Designing a minibinder against a Patescibacteria phosphoglycerate mutase

The binder covers a surface of phosphoglycerate mutase made up of an exposed β-strand and the helices and loops beside it. The enzyme comes from the Patescibacteria group, and the sequence shown may be a single domain.

Target sequence: MKTRFIIFRHGQTDWNADRRVMGRNDIPLNEIGKEQAERLALRLIKENVDVFYSSPLKRATETASVVASKHGKQPIVMNDLIEMSLGKFEGKTKTERVAMFPEFNPANDEHRSKMSMETFSDWISKLKKQTIPILLKNHTGQTIALSTHDQKMRAILVALGMPEKIKEEVLKNSAVSIIELNNKQINIICHNNISHLE

The starting binder, 87 residues long: STETPDGITDTTEEVEVDGDDRRYTFNVTYINYKDNNKIDTATLVVDDTADGRTYTVTWSDDDDEVGIEVIWDAFDDLMKKHGLPLI

At the outset, the binder's fifth strand runs along target residues Lys184 to Ile189, and its first helix lies across target Gly161 to Lys165. Each round makes one binder substitution in the template, the best design so far. All structures are predicted, and every effect comes from comparing computed interfaces, not from measurement.

Round 1. E65W replaces a glutamate in the binder's helix that sits near the like charge of target Glu164. When it is applied, predicted binding should persist about unchanged, so the template stays. Trp65 only grazes target Lys128 and Ala159 to Gly161, while binder Thr54 loses contact with target Ile189. The large ring apparently finds no pocket to fill.

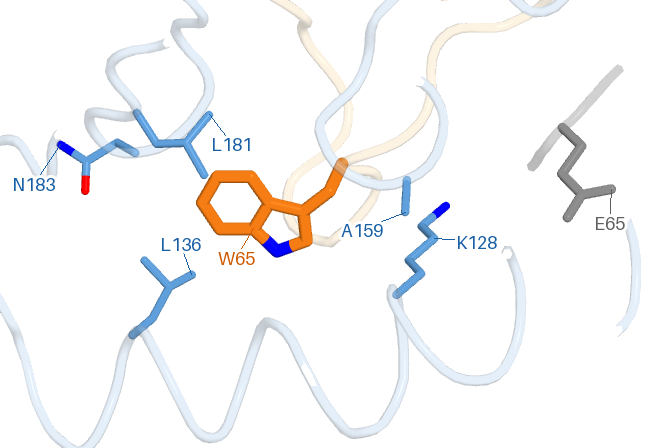
E65W near target Lys128, Ala159 and Asn183, with the old binder overlaid on the new pose, the old side chain gray, the new one orange and target residues blue. Throughout, dashed lines are the polar contacts of just the one model drawn; the text goes by what most predictions agree on, which may be fewer bonds.

Round 2. D61E lengthens a binder loop aspartate that forms a salt bridge with target Lys184. All told, the variant is predicted to bind no differently and is set aside. Glu61 rests against Lys184 and makes a backbone hydrogen bond to it, which may compensate for the lost bridge.

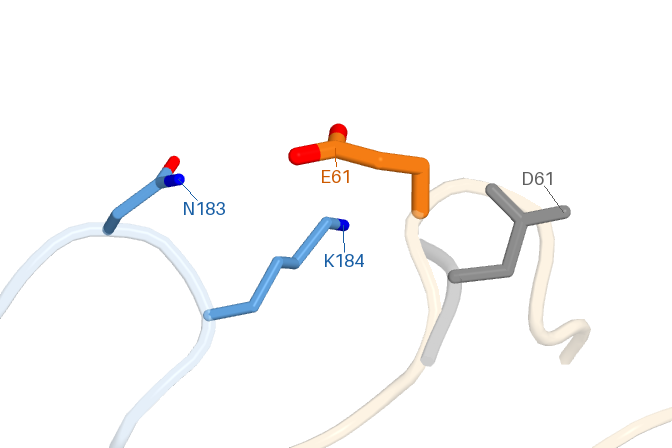
D61E beside target Asn183 and Lys184.

Round 3. E65D shortens the binder glutamate near target Glu164 while keeping its charge. The modeled substitution appears to leave binding unaffected, and the template stands. Asp65 is no longer close to Glu164 and just brushes target Lys128, suggesting that this particular repulsion costs little.

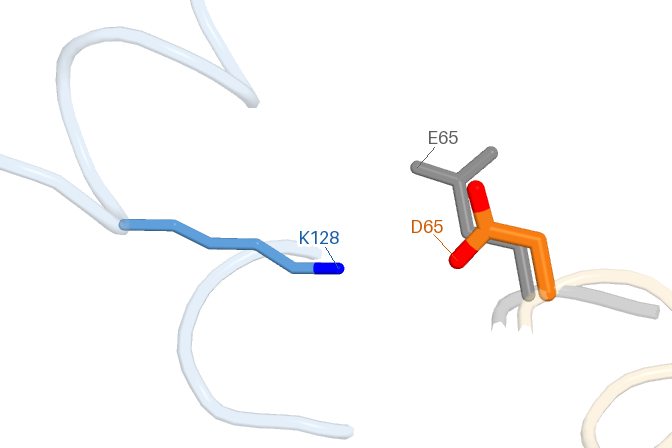
E65D with target Lys128.

Round 4. T56Y alters a binder strand threonine that touches target Gln185 and hydrogen-bonds to target Asn187. Following the substitution, the complex shows impaired predicted binding, and the variant is dropped. Tyr56 lies against Asn187 without the hydrogen bond, and binder Thr58 loses its bond to Gln185. The bulky ring probably disrupts a close fit between small polar side chains.

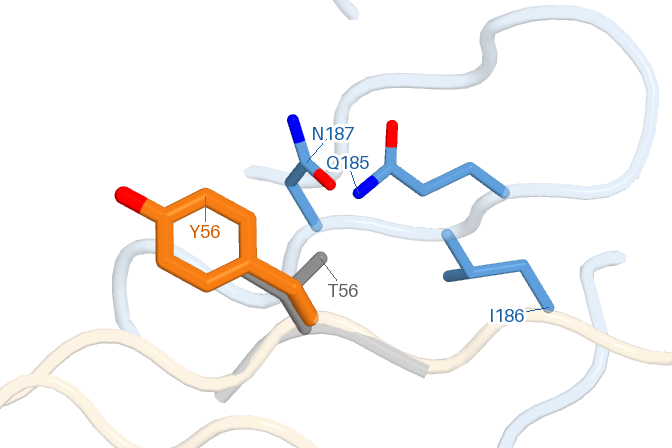
T56Y opposite target Gln185, Ile186 and Asn187.

Round 5. A50P changes a binder loop alanine that has no lasting contact with the target. With proline in place, binding is expected to stay much the same, and the template is retained. Pro50 makes no steady contact either. Proline restricts the backbone, but any stiffening here seems to matter little to the interface.

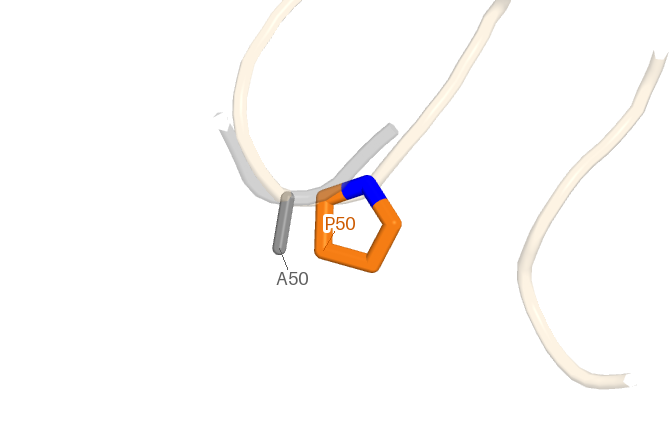
A50P, with no target residue near enough to be drawn.

Round 6. L86Q replaces a leucine in the binder's tail that only skims target Lys165. On balance, the variant is predicted to bind about as well as the template and is not adopted. Gln86 hydrogen-bonds to Lys165, but an exposed bond competes with water and may yield little net gain.

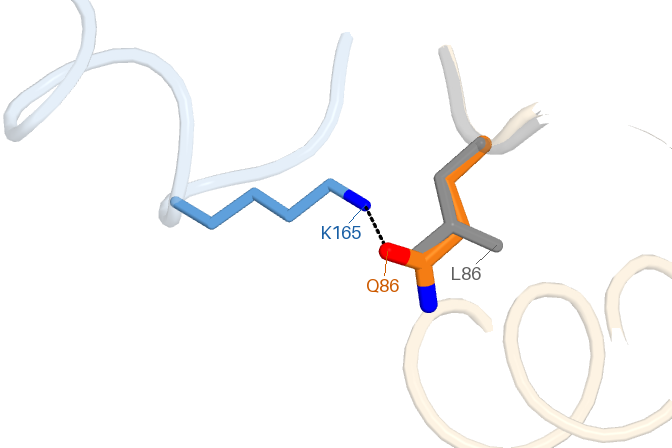
L86Q next to target Lys165.

Round 7. W72E replaces a tryptophan in the binder's helix that hydrogen-bonds to the backbone of target Gly161 and rests on target Met162 and Pro163. In the model, this appears to impair binding severely, and it is discarded. The binder can no longer be placed reliably, so new contacts cannot be described. Glutamate has neither the broad nonpolar face nor the NH donor of the indole, which likely anchors the helix.

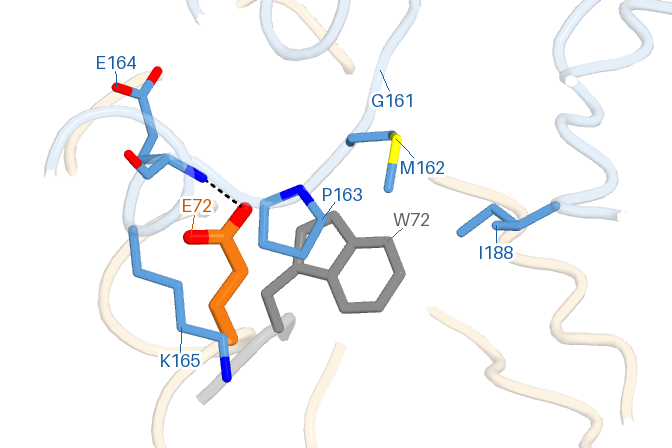
W72E with target Gly161 to Lys165 and Ile188.

Round 8. E69Q removes the charge from another glutamate in the binder's helix close to target Glu164. Following this change, the complex shows improved predicted binding, and the variant becomes the template. Gln69 settles against Glu164, and binder Glu65 is no longer near that acid. Binder Val57 gains side-chain contact with target Ile186, and binder Asp62 a backbone hydrogen bond to target Lys128. A neutral amide of similar size plausibly relieves repulsion and lets the surfaces seat better.

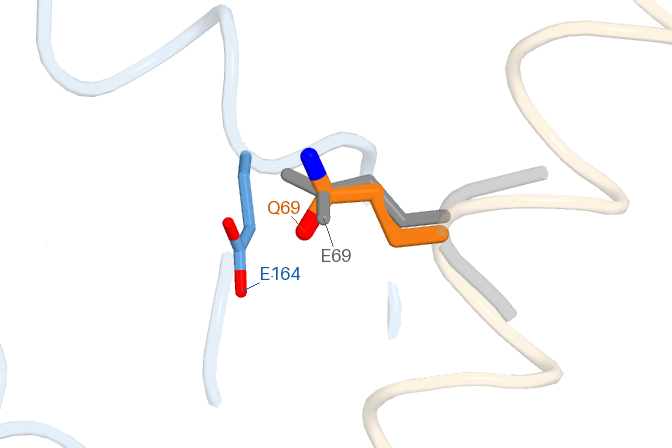
E69Q beside target Glu164.

Round 9. T56V exchanges a hydroxyl for a methyl group on the binder threonine that touches target Gln185 and hydrogen-bonds to Asn187. When it is applied, predicted binding should weaken, so threonine stays. Val56 touches both residues but cannot make the bond. Since valine is nearly the same shape, and tyrosine also lost this bond, a well-placed hydroxyl seems to be what counts.

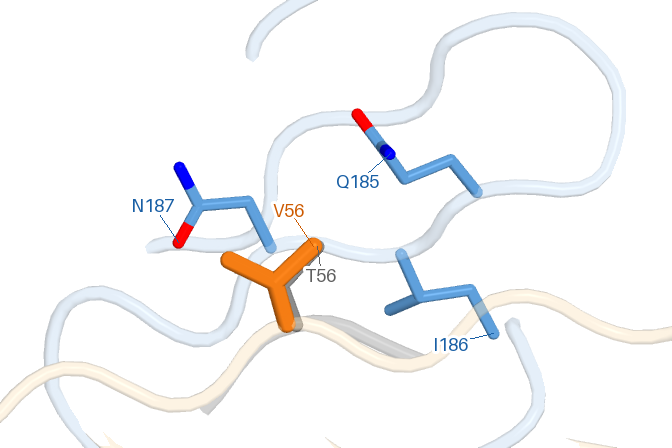
T56V opposite target Gln185, Ile186 and Asn187.

Round 10. Y55F removes the hydroxyl from a binder strand tyrosine that lies against target Ile188 and pairs with its backbone. All told, the variant is predicted to bind more strongly and is carried forward. Phe55 keeps both interactions. Binder Trp72 and Leu86 now reach Ile188 as binder Ile87 leaves it, and Leu86 also meets target Pro163. A wholly nonpolar ring probably lets this hydrophobic cluster close more snugly.

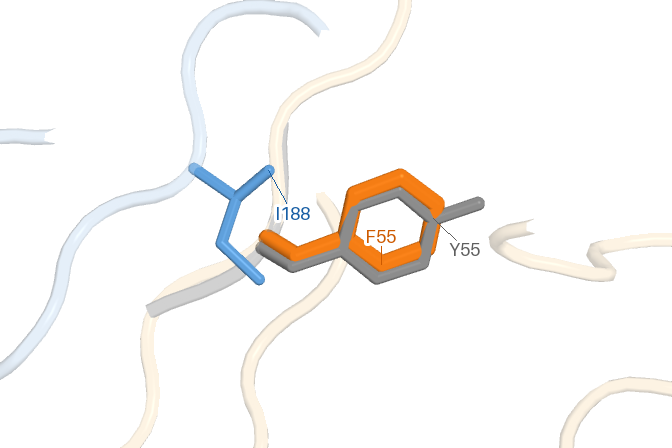
Y55F against target Ile188.

Round 11. L84V shortens a binder loop leucine that makes no steady target contact. The modeled substitution appears to enhance binding, and it joins the template. Val84 also stays clear of the target, while the contacts of binder Val57 with target Ile186 and binder Trp72 with target Ile188 disappear. The contacts do not explain the gain, though an indirect effect on the tail is possible.

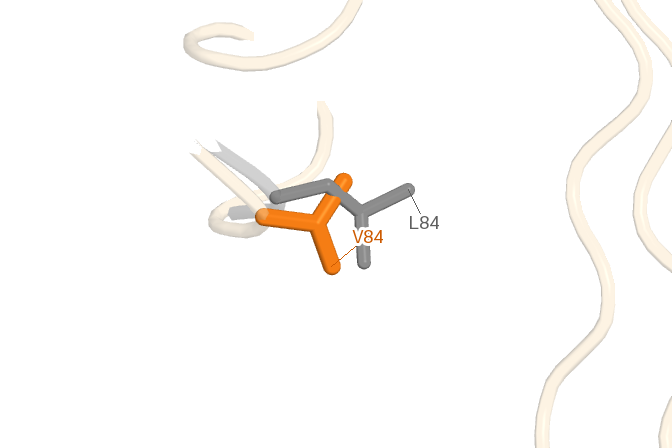
L84V, with no target residue close enough to be shown.

Round 12. E65P replaces the binder glutamate that, in the current template, forms a salt bridge with target Lys128. Afterward the complex shows essentially unchanged predicted binding, and Glu65 remains. Pro65 has no persistent target contact, so the bridge appears dispensable. This agrees with the earlier tolerance of tryptophan and aspartate.

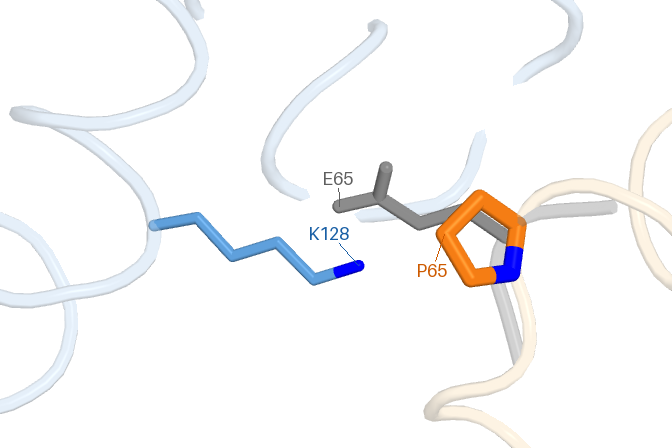
E65P near target Lys128.

Round 13. F55Y restores the hydroxyl to the binder ring that rests on target Ile188. When it is applied, predicted binding should weaken sharply, and phenylalanine is kept. Tyr55 preserves the backbone pairing and side-chain contact, but binder Leu86 loses target Met162 and Pro163, and binder Ile87 returns to Ile188. Binder Lys80 also moves away from the like charge of target Lys165, evidently without making up the loss. The hydroxyl may force the tail into a poorer arrangement.

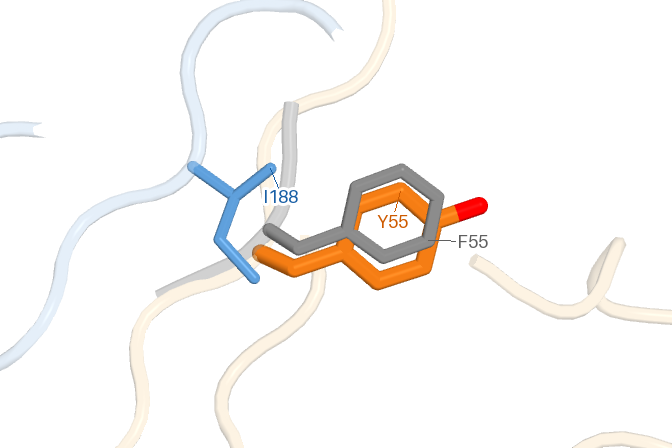
F55Y against target Ile188.

Round 14. F55R puts a charged side chain in place of the same binder phenylalanine against target Ile188. All told, the variant is predicted to bind far more weakly and is rejected. Arg55 still pairs with and touches Ile188, and binder Ile87 gains target Pro163 and His191. However, binder Thr54 loses target Ile189 and binder Asp62 loses target Lys184. As with tyrosine, a polar group seems poorly suited to this hydrophobic patch.

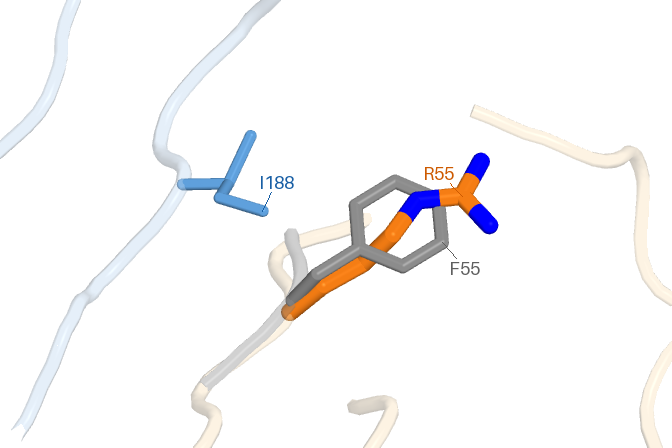
F55R against target Ile188.

Round 15. D62P changes a binder loop aspartate that leans on target Lys184. As modeled, it appears to leave binding unaffected, and the template holds. Pro62 keeps that contact, while binder Glu65 lies against target Lys128 and binder Gln69 gains target Pro163. The negative charge at position 62 therefore seems unnecessary.

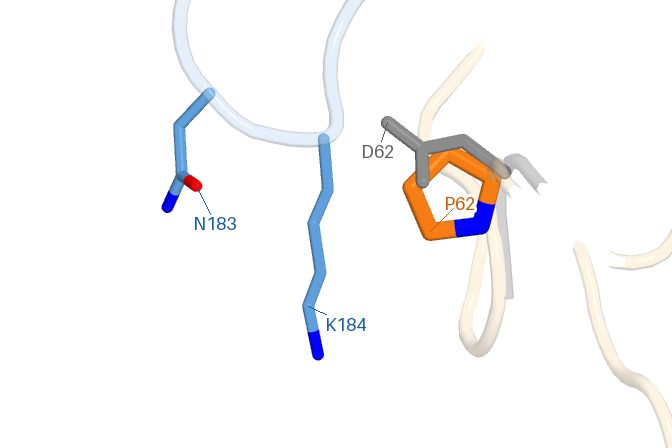
D62P beside target Asn183 and Lys184.

Round 16. D62E lengthens the same binder aspartate beside target Lys184. Following the substitution, the complex shows about the same predicted binding, so Asp62 stays. Glu62 forms a salt bridge with Lys184, and binder Gln69 touches target Pro163 and hydrogen-bonds to the backbone of target Met162. Exposure to water may limit what these additions are worth.

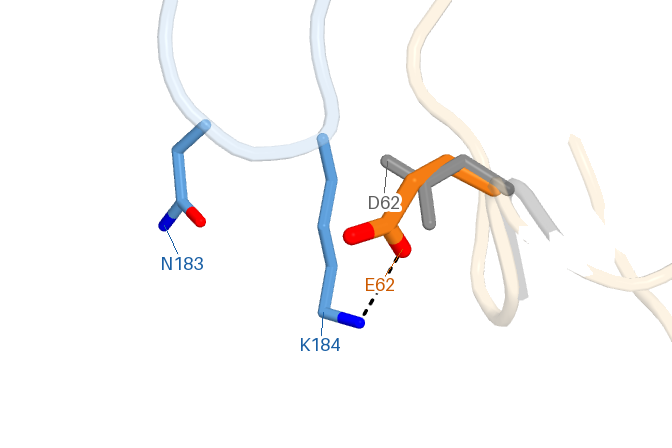
D62E beside target Asn183 and Lys184.

Round 17. D62Q replaces binder Asp62, still resting against target Lys184, with a neutral amide. When it is applied, predicted binding should remain much as it was, and the template is unchanged. Gln62 maintains the contact, again suggesting that this loop position is indifferent to the loss of its charge.

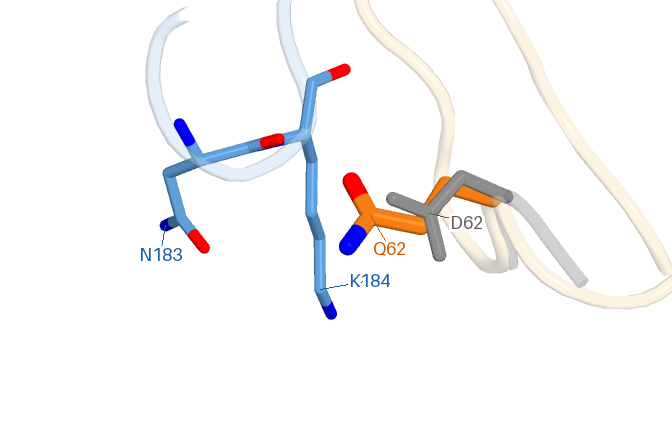
D62Q beside target Asn183 and Lys184.

The best design carries E69Q, Y55F and L84V. It is predicted to bind far better than the starting design, with a confidently modeled interface.

Final sequence: STETPDGITDTTEEVEVDGDDRRYTFNVTYINYKDNNKIDTATLVVDDTADGRTFTVTWSDDDDEVGIQVIWDAFDDLMKKHGVPLI

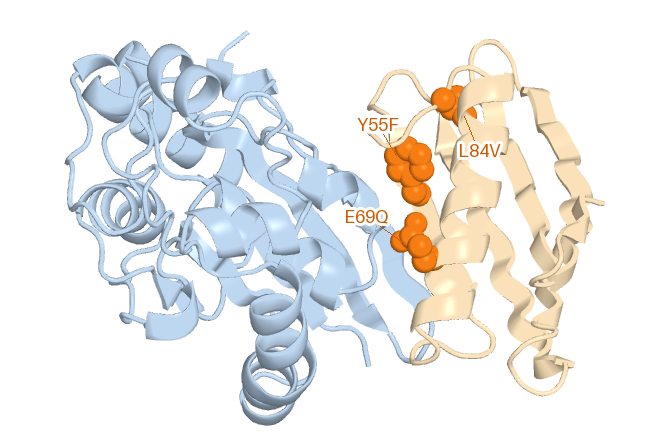
The whole final complex, with the target pale blue, the binder pale orange and the side chains that differ from the start as orange spheres.

Against this target, the predictions favor a binder strand whose positions 55, 57 and 59 pair with the backbones of target Ile188, Ile186 and Lys184. Binder position 55 is best served by a nonpolar ring, and position 56 by a small hydroxyl side chain that can bond to target Asn187. On the binder's helix, the models favor tryptophan at 72 over target Gly161 to Pro163, and a neutral amide at 69 beside target Glu164. Binder Leu86 completes the hydrophobic cluster, and valine is preferred to leucine at 84 for reasons that remain unclear.

The predictions argue against polar or charged side chains at binder position 55, bulk or loss of the hydroxyl at 56, and glutamate at 69 or 72. Binder positions 61, 62 and 65 tolerate every substitution tried, and making or breaking their salt bridges to target Lys184 and Lys128 has little computed effect.